Researcher: What surface does this minibinder cover? These are the sequences.

Target: MTTLAIDIGGTKLAAALIGADGQIRDRRELPTPASQTPEALRDALSALVSPLQAHAQRVAIASTGIIRDGSLLALNPHNLGGLLHFPLVKTLEQLTDLPTIAINDAQAAAWAEYQALEGDVTEMVFITVSTGVGGGVVSGGKLLTGPGGLAGHIGHTLADPHGPVCGCGRTGCVEAIASGRGIAAAAQGELAGADARTIFTRAGQGDEQAQQLIHRSARTLARLIADIKATTDCQCVVVGGSVGLAEGYLALVETYLAQEPAAFHVDLLAAHYRHDAGLLGAALLAQGEKL

Starting binder: SELREEVREKFPEPLPEDVQYLYERLENAAELYKEMSLDELLDFLVDEDIAYYSSLSEQMEEFLDFAEEYLKKIMGIED

Modeller: It covers a patch of Escherichia coli N-acetylmannosamine kinase that runs from strands carrying Lys12 and Glu29, across loops bearing Thr131, Arg274 and His275, to helices carrying Phe200 and Val243. All structures and changes in binding here are predictions, not measurements.

Researcher: The first round is N28S, in binder helix 2. What does it do?

Modeller: Asn28 hydrogen-bonds to the target backbone at Arg27 and Glu29 and rests against Arg28 and Glu29. With serine the design ranks higher and becomes the running best. Ser28 keeps only the contact and backbone bond with Glu29, so a smaller polar group may fit this strand more easily, though the contacts alone don't explain the gain.

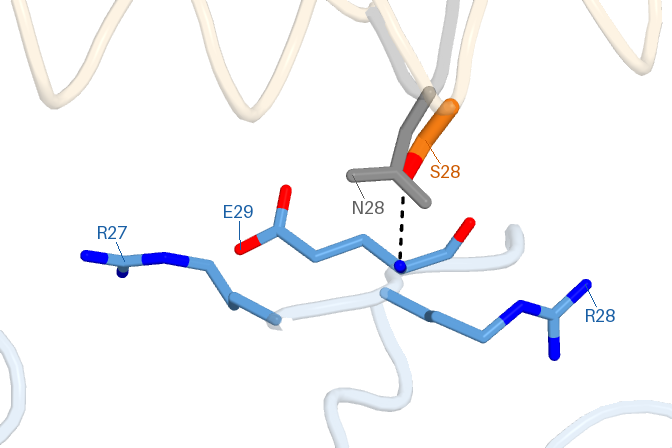
N28S beside target Arg27, Arg28 and Glu29, with the old side chain gray, the new one orange and target residues blue. In every panel, a dashed line is a polar contact in that particular model; a bond that most other predictions lack is treated as absent in the text.

Researcher: With Ser28 carried forward, what about Y52F in helix 4?

Modeller: In the running best, Tyr52 lies against target Ser242. The substitution ranks higher and is kept. Phe52 nestles among target Ala196, Arg197, Phe200, Ser242, Val243 and Ala246. Burying a hydroxyl without a partner is costly, so removing it probably lets the ring settle into this largely nonpolar pocket.

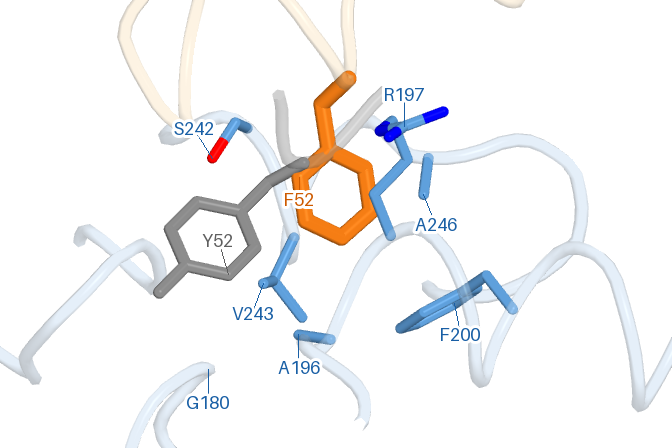
Y52F among target Ala196, Arg197, Phe200, Ser242, Val243 and Ala246.

Researcher: How does E48K fare, in the same helix?

Modeller: Glu48 hydrogen-bonds to target Thr131. Lysine ranks far lower than the running best, and the binder can no longer be placed reliably. The likely cause is that a carboxylate can accept a hydrogen bond from threonine, whereas lysine's charged amine cannot.

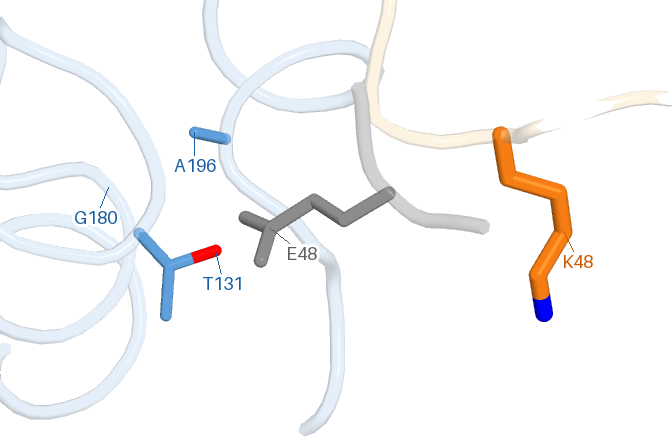
E48K with target Thr131, Gly180 and Ala196.

Researcher: And S55K, further along helix 4?

Modeller: Ser55 has no consistent partner on the target. This variant ranks far lower. Lys55 forms a salt bridge with target Glu247, but binder Asp18 loses its bridge to target Arg274, and binder Tyr21 leaves target Asp276. The new pair seems to come at the expense of more valuable contacts.

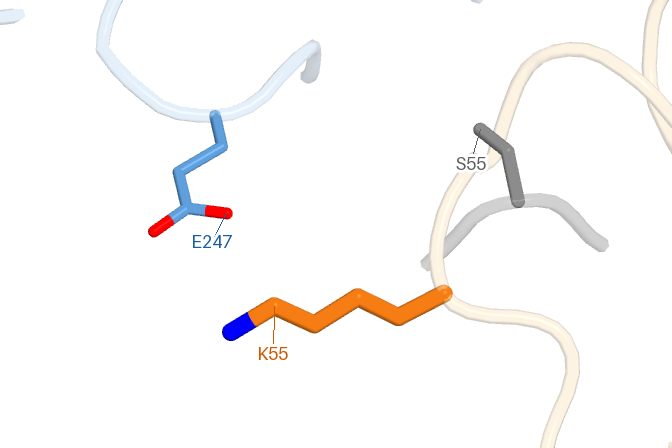
S55K with target Glu247.

Researcher: What happens with D49H, also in helix 4?

Modeller: Asp49 sits against target Ser242 and hydrogen-bonds to it. Histidine leaves the design ranking far lower, with its position on the target uncertain. A bulkier, mostly neutral ring may be unable to reproduce the small carboxylate's bond.

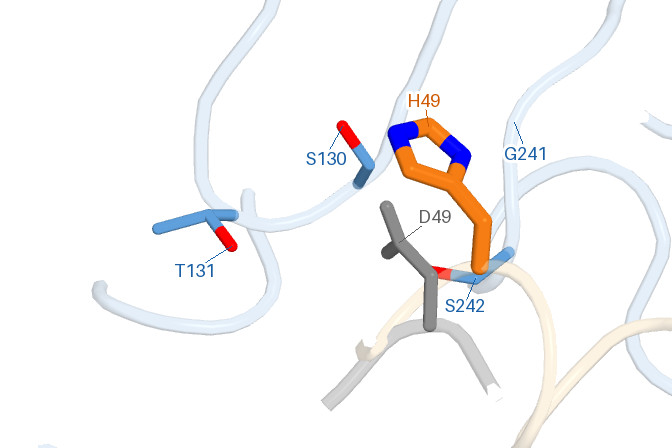
D49H near target Ser130, Thr131, Gly241 and Ser242.

Researcher: Back in helix 2, what does D18T do?

Modeller: Asp18 lies against target Arg274, forms a salt bridge with it and hydrogen-bonds to neighboring His275. The threonine version ranks far lower, and no dependable arrangement of the complex emerges. Threonine is uncharged, so losing the pairing with arginine is a plausible cause.

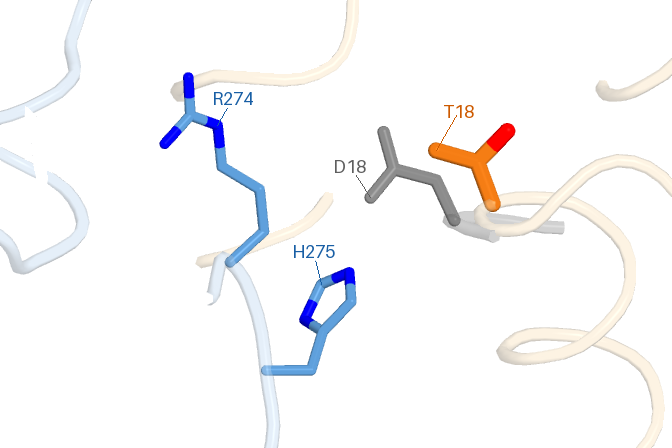
D18T beside target Arg274 and His275.

Researcher: One turn along that helix comes Y21S. How does it compare?

Modeller: Tyr21 hydrogen-bonds to target Arg27 and spreads across Arg27, His275 and Asp276. Serine ranks far lower, and the prediction cannot settle where the binder sits. It retains a hydroxyl, but presumably lacks the reach and surface to span those two target loops.

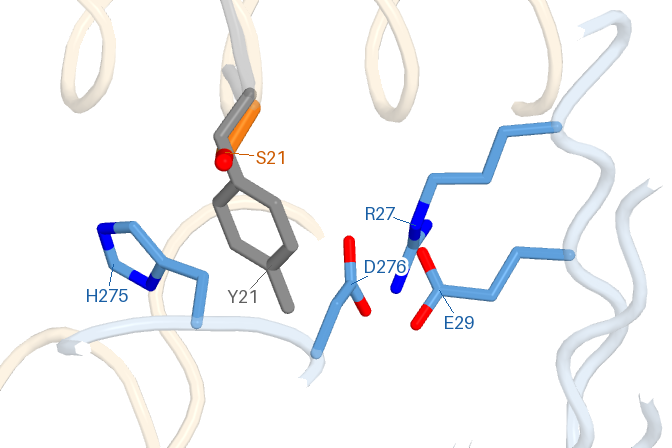
Y21S, laid onto the earlier design's pose, with target Arg27, Glu29, His275 and Asp276.

Researcher: What about F52D?

Modeller: Phe52 occupies the target pocket around Ala196, Phe200 and Val243. With aspartate there, the design ranks far lower and has no trustworthy placement. The substitution probably leaves nonpolar surface uncovered and puts a charge where shedding water is expensive.

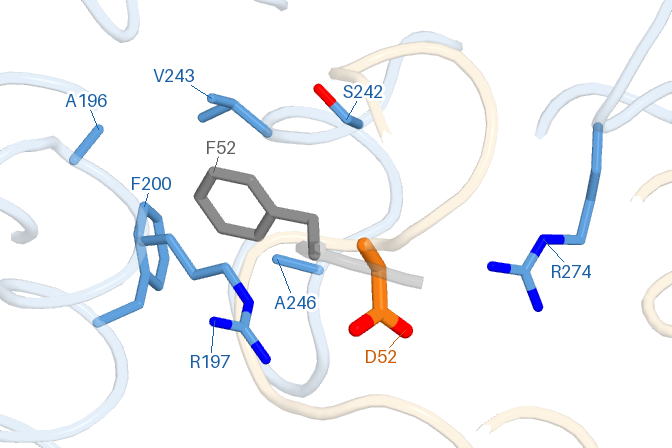
F52D with target residues including Ala196, Arg197, Phe200 and Val243.

Researcher: The next round is R25E, in helix 2. What surrounds that arginine?

Modeller: Arg25 touches target Lys12 and Glu29, forming a salt bridge with Glu29 while lying near the positive charges of target Lys12 and Arg27. Reversing its charge ranks far lower. Glu25 does bridge to Lys12 and Arg27, but now faces negative Glu29. The binder shifts, and its Asp18 and Tyr21 lose contacts, which suggests that the pairing with Glu29 helps hold the helix in register.

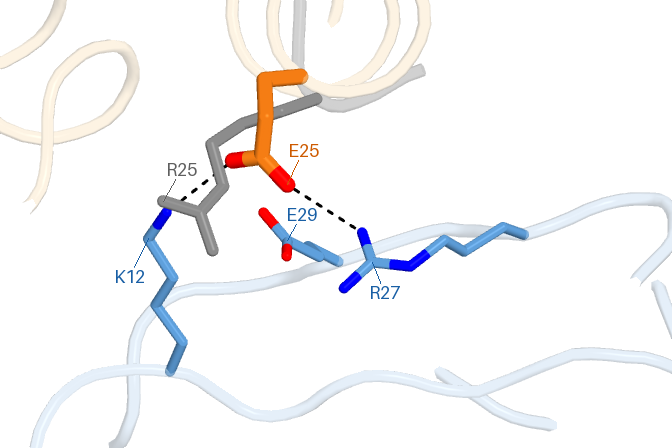
R25E among target Lys12, Arg27 and Glu29.

Researcher: And A51L, in helix 4?

Modeller: Ala51 only grazes target Arg197. Leucine ranks lower. It makes fuller contact with Arg197, but binder Asp49 and Tyr53 each lose an interaction with target Ser242, and binder Tyr21 parts from target Asp276. The extra bulk may nudge the binder out of its seat.

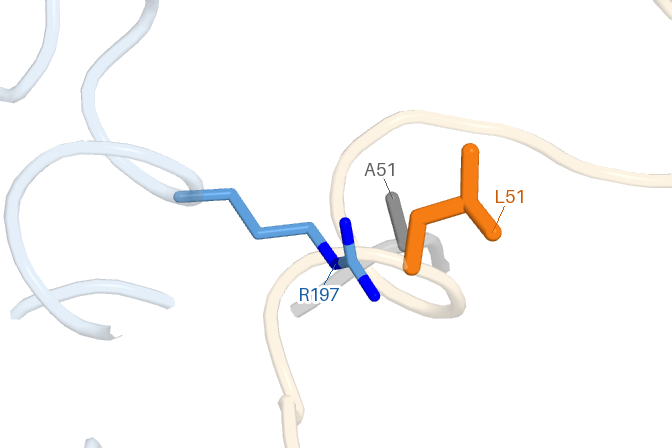
A51L beside target Arg197.

Researcher: What does D18Y bring?

Modeller: It replaces the aspartate that engages target Arg274 and His275. The result ranks far lower, with no clear binding position. Tyrosine and threonine differ greatly in size but are both neutral, which points to the missing negative charge as their shared problem.

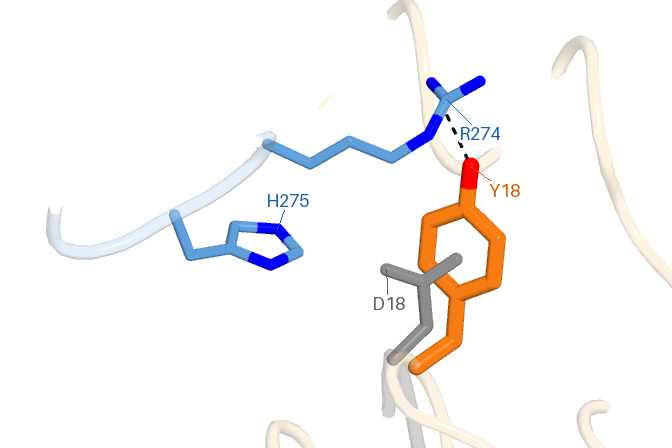
D18Y with target Arg274 and His275.

Researcher: How about Y53L, in helix 4?

Modeller: Tyr53 hydrogen-bonds to the backbone of target Ser242 and leans on Ser242, Arg274 and His275. Leucine ranks about level, so the running best keeps tyrosine. Leu53 merely brushes those residues, while binder Glu48 gains a salt bridge to target Arg181 and binder Glu17 meets Arg274. Such gains may offset what is lost.

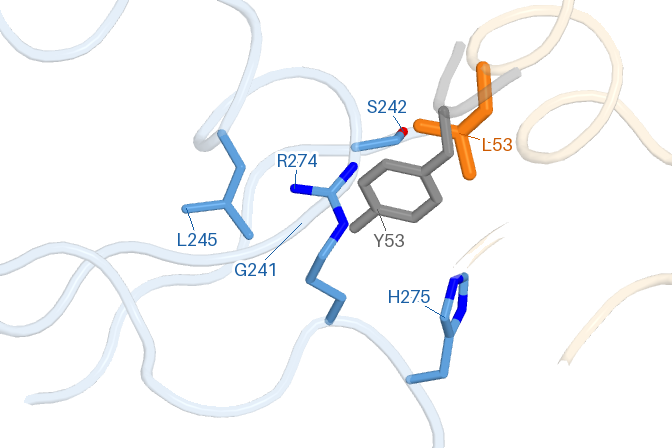
Y53L near target Gly241, Ser242, Leu245, Arg274 and His275.

Researcher: V46L falls in the loop before helix 4. What follows from it?

Modeller: Val46 makes no lasting contact with the target. The leucine variant ranks far lower. Leu46 finds no steady partner either, but the binder moves, gaining some contacts and losing others, including the backbone hydrogen bond between its Phe44 and target Lys12. Valine's branched shape may help set the loop and thereby position the helices.

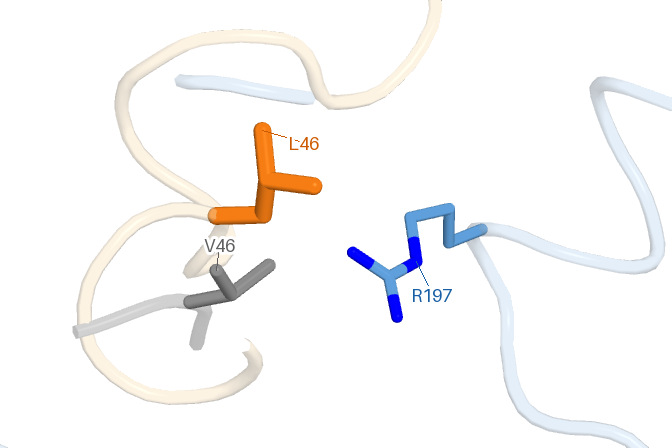
V46L with target Arg197.

Researcher: And E35K, in helix 2?

Modeller: Glu35 has no regular contact with the target. Lysine ranks higher, and joins Ser28 and Phe52 in the running best. Lys35 also stays clear of the target, so contacts don't explain the result. It might improve the charge balance of this acidic binder.

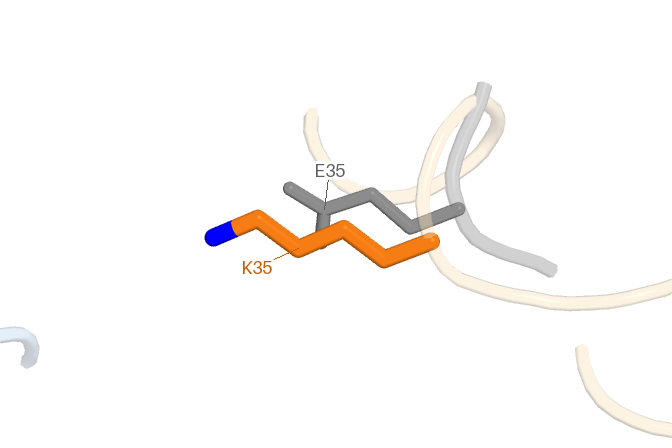
E35K, with no target residue close enough to be drawn.

Researcher: On that background, what does R25W do?

Modeller: Arg25 still touches target Lys12 and pairs with target Glu29. Tryptophan ranks far lower than the running best, and the binder's placement becomes doubtful. The ring removes the repulsion from nearby positive charges, but the lost salt bridge probably matters more.

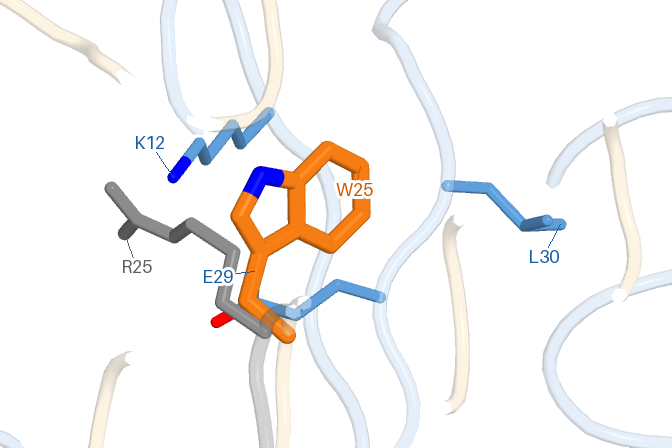
R25W near target Lys12, Glu29 and Leu30.

Researcher: And R25Y?

Modeller: It replaces the same arginine between target Lys12 and Glu29. This design also ranks far lower, without a convincing docked arrangement. Glutamate, tryptophan and tyrosine all lack a positive charge to offer Glu29, which is the simplest reading of the three results.

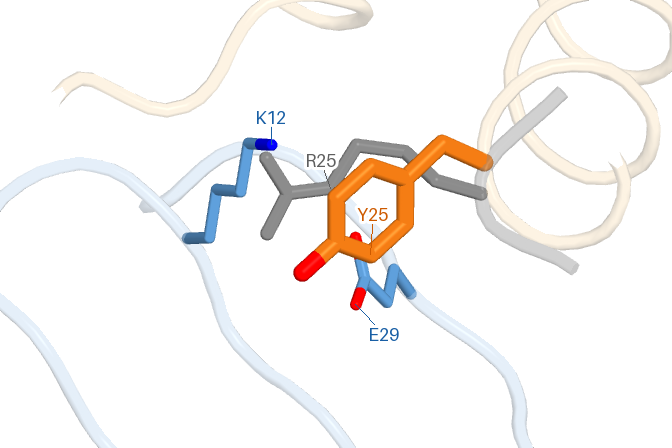
R25Y beside target Lys12 and Glu29.

Researcher: Which design is best overall?

Modeller: The one carrying N28S, Y52F and E35K. It ranks far higher than the start, and its interface is predicted with confidence.

Final binder: SELREEVREKFPEPLPEDVQYLYERLESAAELYKKMSLDELLDFLVDEDIAFYSSLSEQMEEFLDFAEEYLKKIMGIED

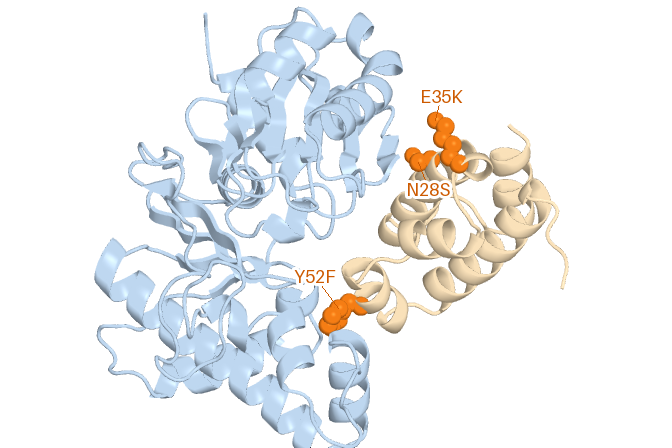
The whole final complex, with the target pale blue, the binder pale orange and the side chains from N28S, Y52F and E35K as orange spheres.

Researcher: So what does this target want from a binder?

Modeller: Along binder helix 2, the predictions favor a negative Asp18 for target Arg274 and His275, a broad aromatic Tyr21 reaching between target Arg27 and Asp276, and a positive Arg25 for target Glu29. A small, polar Ser28 suits the backbone of that same glutamate. Binder Phe44 covers the adjoining strand surface, though no substitution tests it.

In helix 4, they favor hydrogen-bond acceptors at Glu48 and Asp49, facing target Thr131 and Ser242, and a nonpolar ring at position 52 for the pocket by target Phe200 and Val243. Binder position 53 tolerates leucine as well as tyrosine. Away from direct contact, the binder does better with lysine at 35 and valine at 46.

They weigh against removing those charged anchors, shrinking position 21, putting a polar group into the pocket, or adding bulk at 51 or lysine at 55. A new salt bridge or closer contact can accompany weaker predicted binding when established contacts are lost elsewhere, so judge each substitution across the whole interface.